The target is a DUF4248 domain-containing protein from Porphyromonadaceae, and the binder is an antibody Fv whose heavy and light chains are each numbered sequentially from their first residue.

Target sequence: MRTMKTPTQASCEVPPLEFRAYAVKELATLYFPHCEPGYAGRCLRRLIRRDPELLRQLQERGYRTRAHYLPPVAVQVLLEHLGTPQDFYEILRKS

Starting design: VH: QVQLKESGPGLVAPSQSLSITCTVSGLDLNYIALNWVRQPPGKGLEWLGMIGLFGDTDYNSTLKSRLSISKDNSKSQIFLKMNSLQTIDDARYYCVRLGDNFGTDMYWGQGTLVTVSA VL: QAVVTQESALTTSPGETVTLTCRSSTGAVTTSNYANWVQEKPDHLFTGLIGATSNRNPGVPARFSGSLIGDKAALTITGAQTEDEAIYFCALYYSDVWVFGGGTKLTVL

Backbone model:
Amino acid sequence: MRTMKTPTQASCEVPPLEFRAYAVKELATLYFPHCEPGYAGRCLRRLIRRDPELLRQLQERGYRTRAHYLPPVAVQVLLEHLGTPQDFYEILRKS
Amino acid sequence: QVQLKESGPGLVAPSQSLSITCTVSGLDLNYIALNWVRQPPGKGLEWLGMIGLFGDTDYNSTLKSRLSISKDNSKSQIFLKMNSLQTIDDARYYCVRLGDNFGTDMYWGQGTLVTVSA
Amino acid sequence: QAVVTQESALTTSPGETVTLTCRSSTGAVTTSNYANWVQEKPDHLFTGLIGATSNRNPGVPARFSGSLIGDKAALTITGAQTEDEAIYFCALYYSDVWVFGGGTKLTVL
Repeated sequence: MRTMKTPTQASCEVPPLEFRAYAVKELATLYFPHCEPGYAGRCLRRLIRRDPELLRQLQERGYRTRAHYLPPVAVQVLLEHLGTPQDFYEILRKS
Repeated sequence: QVQLKESGPGLVAPSQSLSITCTVSGLDLNYIALNWVRQPPGKGLEWLGMIGLFGDTDYNSTLKSRLSISKDNSKSQIFLKMNSLQTIDDARYYCVRLGDNFGTDMYWGQGTLVTVSA
Repeated sequence: QAVVTQESALTTSPGETVTLTCRSSTGAVTTSNYANWVQEKPDHLFTGLIGATSNRNPGVPARFSGSLIGDKAALTITGAQTEDEAIYFCALYYSDVWVFGGGTKLTVL
């Protein structure tokens, strides 16, 4: 397994999600903790846009393309689809 | 130790293309975005563009038609290509990690000087 | 494209507090502009000081602080030292692009 050796990257732990509403920006920084915050938001929206089934399920729960927030049920859909931020980070690290 | 090291041609003839390579150590390009910035002699800094985690790019709007940024994650390298160079493009070119949510991991390379001369 | 404006030059003395500012042509600077501050010393030595408005990079002396003051981003040096003589650039983020200010030459006499 390849490990990053900088203290700020290699040792970063991604906090777990709570069952609550989240700002889209807040979720983005959890899923992409080492990106500039504006770019992190674009990364998350890109993942949603490129996954038609995820987008459809989120839209059924009130997501719109310009939404600033996801309600708890939409956050749950994201969690089921991408995994926790920690799970997702592990997938990115391995690719 | 994080290091960003630019390597370029030094001298380029007018109307020719510039290619610069940034070799990255201590950071994994799968997790980060990196930026290209230049500084003309005796002048300030100009942001040129960014390449993200997925190979997606953003460019300075005034230069966009002449710029191409790409990367090779397996070699830990990002690349800047600029077409149709003129003397106004004389500068020191840098690859840069700008500040993130944690206020850390801001890194600058030493830069590589590019001179456009006949 | 947005224009980012900084004082062209400032003079201070050792031990004094000095504040450099960074203004946006589009309106008030907010935390969504993720202001960065960078120091340039001879020969083309760039050191990142502050990211995301106020977050000090590791190893940067505590006398450097970042904030928002009024409509501007600000870099404050509390107790300036002679080695702080340098050019200071700010950069502001605008959705998908960064824009640098023109730089402030700080002289410490």

Every structure and every verdict on binding below comes from computation, and none has been measured in the laboratory.

The first step makes the heavy-chain substitution L98Y in CDR-H3. It is predicted to be beneficial, so Y98 is carried forward. In the starting design, L98 only grazes the target's E36, whereas Y98 rests against it. The larger aromatic side chain probably offers more contact surface, but the whole pose also moves: heavy-chain Y31 and I32 now reach the target's H34, while D56 loses its salt bridge with R46. The gain therefore cannot be pinned on the new side chain's own contact.

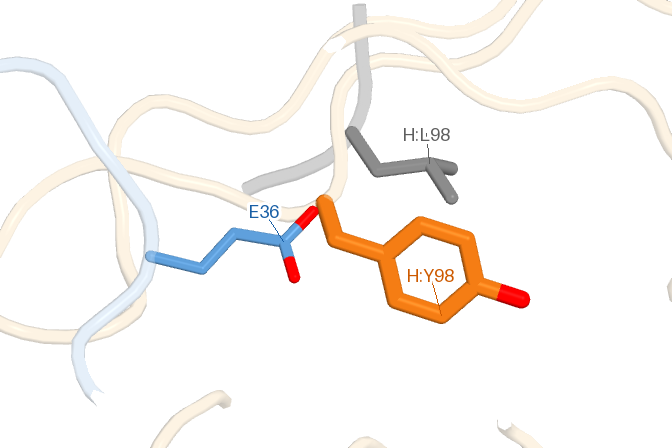
Heavy-chain L98Y beside the target's E36, with the old side chain in gray, the new one in orange and the target residue in blue. These views use one predicted model apiece and draw its polar contacts as dashes; the text counts only contacts that most of the models share.

Next comes the heavy-chain substitution L53G in CDR-H2. Computed binding goes down sharply, and the best design so far keeps L53. That leucine lies against F32, C35 and C43 of the target, and its backbone hydrogen-bonds to Y39. With G53 the model settles on no reliable placement for the residue. Glycine has no side chain to fill the nonpolar contact, which probably accounts for much of the loss.

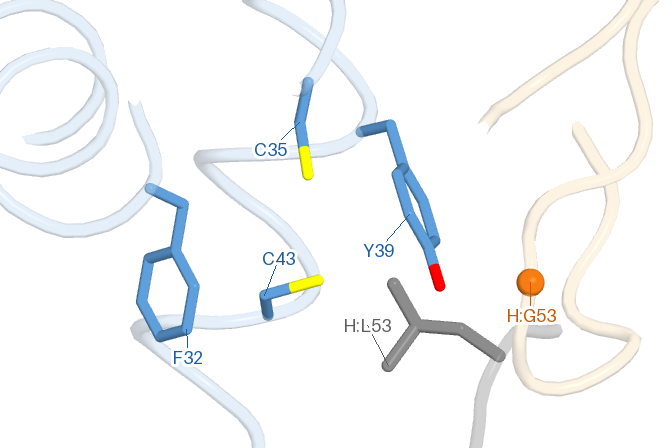
Heavy-chain L53G with the target's F32, C35, Y39 and C43.

Heavy-chain F102H, in CDR-H3, is the substitution in the following step. It comes out ahead in the prediction, and H102 joins Y98 in the best design so far. F102 sits against the target's R2, while H102 makes no lasting contact of its own. The pose shifts again, and the side chain of neighboring N101 gains a hydrogen bond to the backbone of T29. That bond may contribute, but the contacts do not fully explain the improvement.

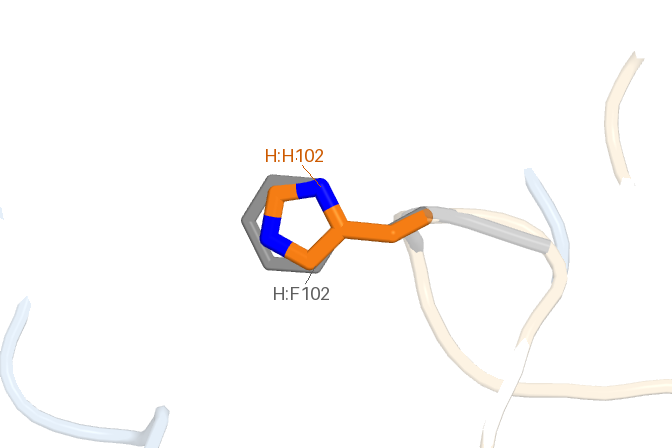
Heavy-chain F102H, with the old binder laid onto the new pose and no target residue close enough to be drawn.

The next step tries the heavy-chain substitution I32N in CDR-H1. It is predicted to weaken binding greatly, so I32 stays. Isoleucine scarcely meets H34, and N32 actually lies closer against it; N101 also picks up hydrogen bonds to the backbone of F32 and P33. Against these gains, F54 leaves F32 and the backbone of G99 loses its hydrogen bond with E36. Replacing a nonpolar side chain with a polar one may disturb the loop, though this is only an inference.

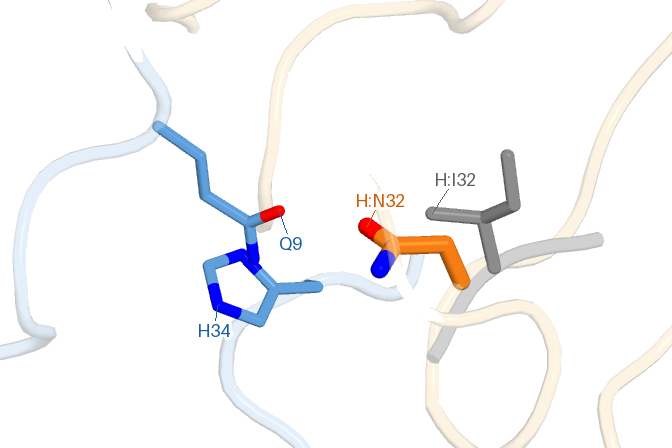
Heavy-chain I32N with the target's Q9 and H34.

In CDR-H3, the heavy-chain substitution G99Y follows. It is expected to hurt, and by a wide margin; G99 is retained. The glycine contributes through its backbone, which hydrogen-bonds with the backbone of the target's E36. Y99 loses that bond and gives only slight contact with P33 and H34 in exchange. A bulky side chain probably cannot be accommodated here without moving the loop, and the pose does shift.

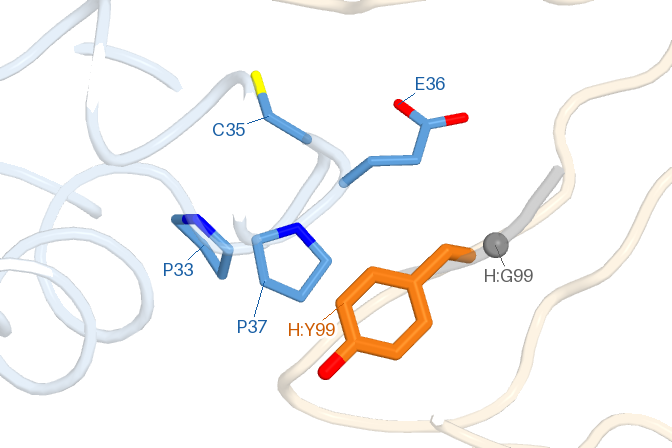
Heavy-chain G99Y with the target's P33, C35, E36 and P37.

Heavy-chain F54Y, in CDR-H2, is tested next. Computed binding falls steeply, leaving the best design so far unchanged. F54 nestles against F32, C43 and R46; Y54 keeps the last two but leaves F32. Elsewhere, N101 loses its contacts with T29, and G99 its bond with E36. The two side chains differ only by a hydroxyl group, so the added polarity is a plausible cause.

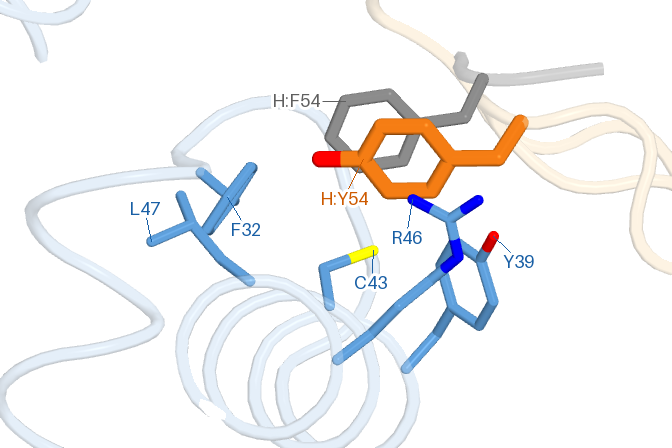
Heavy-chain F54Y with the target's F32, Y39, C43, R46 and L47.

The heavy-chain substitution N30Y, in CDR-H1, comes next. It is predicted to be neutral, and N30 remains. Both the asparagine and the tyrosine only skim the target's S95. A position this marginal to the interface would be expected to tolerate the change, even to a much larger side chain.

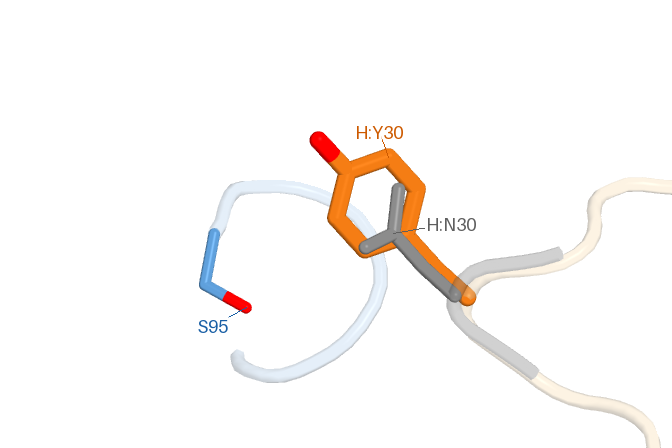
Heavy-chain N30Y with the target's S95.

Attention turns to the light chain with Y34L in CDR-L1. The variant falls far behind in the prediction, and Y34 is kept. The tyrosine lies across the target's P37 and G38, while L34 has no placement the model can be sure of. Leucine is also nonpolar, so the loss probably reflects the missing aromatic ring and its broader surface.

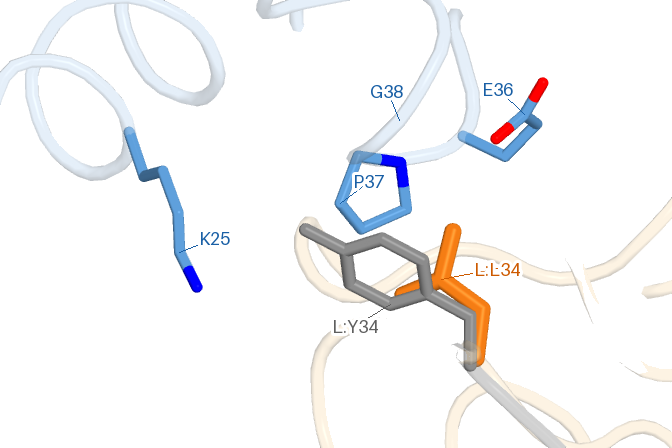
Light-chain Y34L, with the variant laid onto the earlier design's pose, and the target's K25, E36, P37 and G38.

The following step is the heavy-chain substitution D58K in CDR-H2. It is predicted to be strongly deleterious, and D58 stays in place. The aspartate forms a salt bridge with the target's R42; K58 holds no stable contact. Like charges repel, so a lysine facing an arginine is the likeliest explanation. Heavy-chain Y98 and light-chain W98 both gain contact with E36, but this does not rescue the variant.

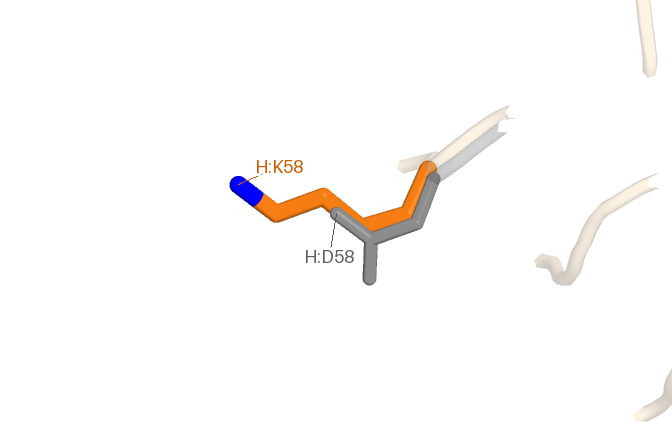
Heavy-chain D58K, with the old binder laid onto the new pose and no target residue close enough to be drawn.

Heavy-chain N101I, in CDR-H3, is the next substitution. It is expected to hurt badly, so N101 is retained. The asparagine's side chain hydrogen-bonds to the backbone of T29, and its own backbone bonds with those of P33 and C35. I101 still touches T29, but all these hydrogen bonds are gone. Isoleucine's side chain cannot hydrogen-bond, which explains at least the first loss.

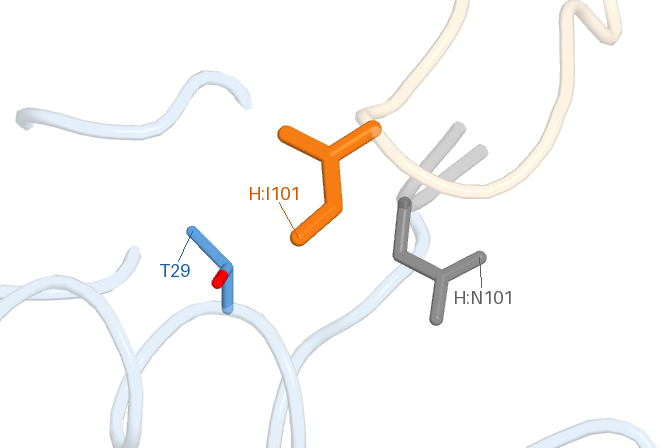
Heavy-chain N101I, with the old binder laid onto the new pose, and the target's T29.

The next step returns to position 99 with the heavy-chain substitution G99R. Computed binding again drops heavily, and G99 remains. The backbone bond with E36 disappears, and R99 finds no steady partner, even though its positive charge might have suited that acidic residue. N101 also loses T29, and R97 its hydrogen bond to the backbone of H34. As with tyrosine, bulk at this position is the probable problem.

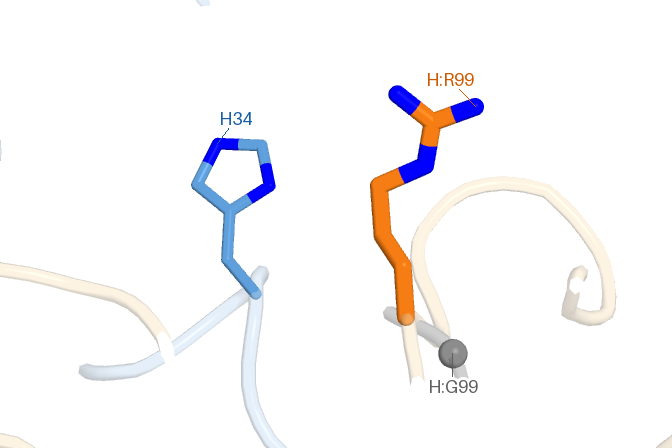
Heavy-chain G99R with the target's H34.

Position 54 is also revisited, with the heavy-chain substitution F54L. It is predicted to make almost no difference, and F54 stays. L54 keeps C43 but gives up F32 and R46, while its backbone gains a hydrogen bond to R50. D56 and D58 form salt bridges with R46, which may offset the lost packing. Unlike tyrosine, leucine keeps the side chain wholly nonpolar.

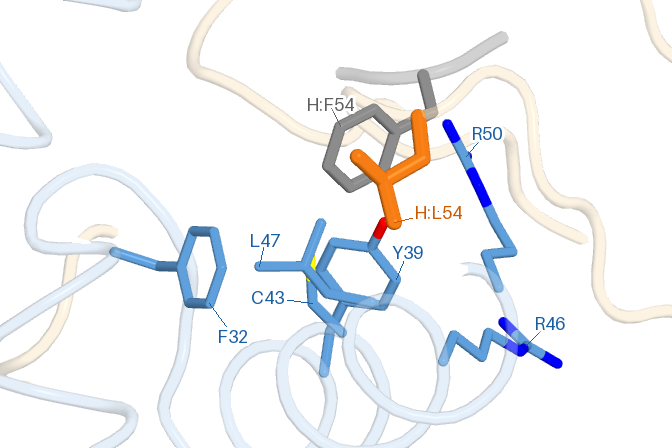
Heavy-chain F54L with the target's F32, Y39, C43, R46, L47 and R50.

Next is the heavy-chain substitution D105Y in CDR-H3. It is predicted to weaken binding by a large amount, so D105 is kept. The aspartate has no lasting contact in the best design so far, and Y105 has no dependable position. The contacts do not explain the loss; the tyrosine's much greater size is one possible reason.

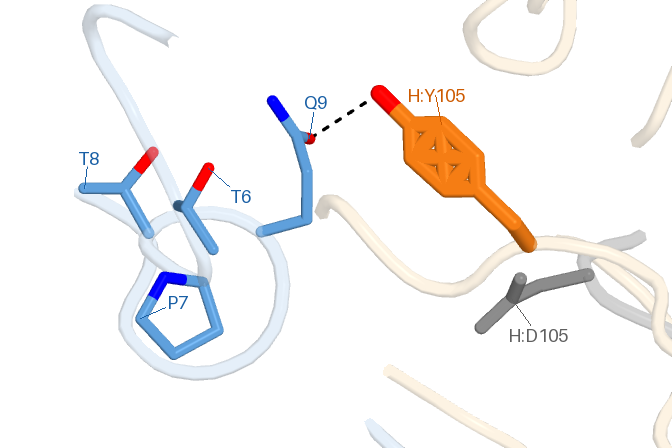
Heavy-chain D105Y with the target's T6, P7, T8 and Q9.

The light-chain substitution Y93W, in CDR-L3, follows. The prediction puts it level with the best design so far, which keeps Y93. The tyrosine touches G38 and hydrogen-bonds to R42. W93 gives up that bond but stays on G38 and adds Y39, while heavy-chain D56 gains a salt bridge with R42. One aromatic side chain replaces another, and the gains and losses seem to balance.

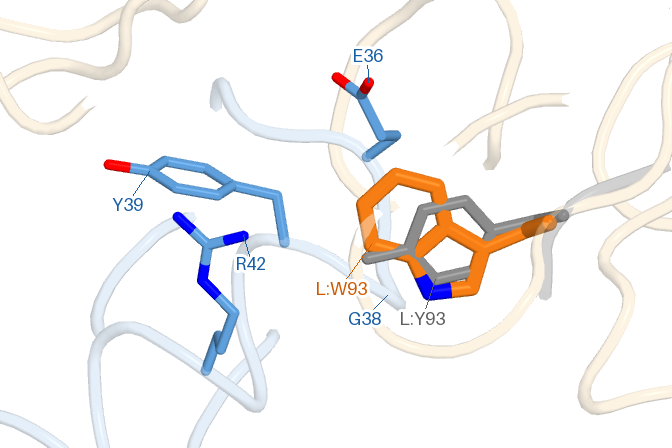
Light-chain Y93W with the target's E36, G38, Y39 and R42.

In CDR-H3, heavy-chain D100E is the next substitution. It comes out far behind in the prediction, and D100 stays. Both side chains carry a negative charge and both rest on H34, so the direct contact does not explain the result. The pose shifts, however, with R97 losing H34, G99 losing E36 and F54 losing F32. Glutamate's extra length may be enough to disturb the loop.

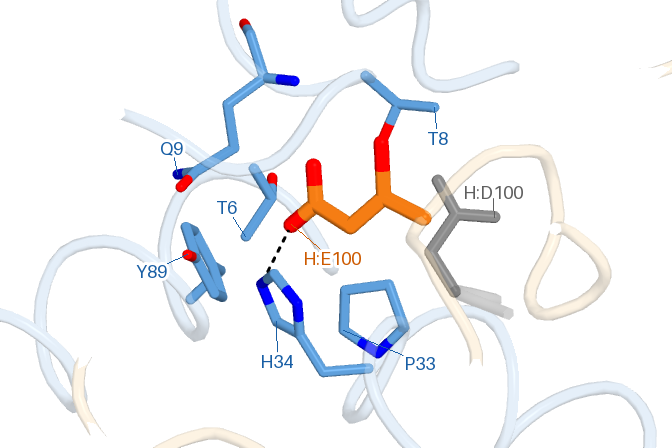
Heavy-chain D100E, with the old binder laid onto the new pose, and the target's T6, T8, Q9, P33, H34 and Y89.

The next step makes the heavy-chain substitution Y31V in CDR-H1. It is predicted to strengthen binding, and V31 is carried forward. Y31 lies against H34, Y89, L92 and R93 and hydrogen-bonds to the backbone of R93. V31 gives up the bond yet keeps all four neighbors, and L53 now reaches L92 as well. A smaller, nonpolar side chain may suit this patch better.

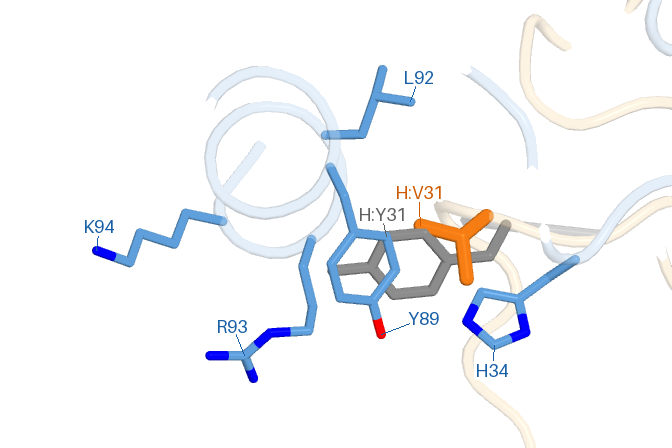
Heavy-chain Y31V with the target's H34, Y89, L92, R93 and K94.

This is the best design overall, combining heavy-chain L98Y, F102H and Y31V, and its computed binding is far better than that of the starting design.

Final design: VH: QVQLKESGPGLVAPSQSLSITCTVSGLDLNVIALNWVRQPPGKGLEWLGMIGLFGDTDYNSTLKSRLSISKDNSKSQIFLKMNSLQTIDDARYYCVRYGDNHGTDMYWGQGTLVTVSA VL: QAVVTQESALTTSPGETVTLTCRSSTGAVTTSNYANWVQEKPDHLFTGLIGATSNRNPGVPARFSGSLIGDKAALTITGAQTEDEAIYFCALYYSDVWVFGGGTKLTVL

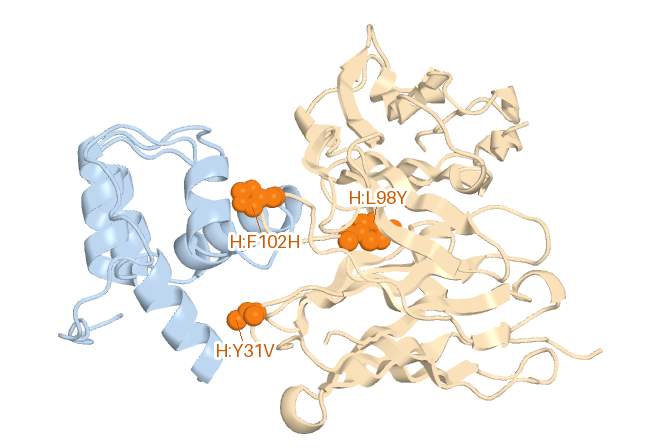
The whole final complex, with the target in pale blue, the binder in pale orange and the side chains that differ from the start as orange spheres.

Taken together, the predictions favor a binder that sets nonpolar side chains around the target's F32, Y39, C43 and L92, and places acid opposite its arginines. In CDR-H2, position 53 wants leucine rather than glycine. Position 54 accepts phenylalanine or leucine but not tyrosine, and position 58 wants a negative charge facing R42, never a positive one. In CDR-H1, valine is preferred to tyrosine at 31 and isoleucine to asparagine at 32, while position 30 matters little.

CDR-H3 is the least forgiving stretch. Position 99 should stay glycine, since both larger side chains tried there are predicted to be very damaging. Position 100 favors aspartate even over glutamate, and 101 needs asparagine's hydrogen bonding near T29. Tyrosine at 105 is best avoided. Tyrosine at 98 and histidine at 102 are favored, but the pose moves with each, and neither is a confident contact in the final design, so their reasons remain open.

On the light chain, position 34 calls for tyrosine against P37 and G38, with leucine a poor substitute, whereas position 93 takes either tyrosine or tryptophan. Heavy-chain A33, M50 and D56, which meet Y39, and R97, which bonds to the backbone of H34, also belong to the final modelled interface, but no substitution tests them, so their importance is only suggested by their contacts.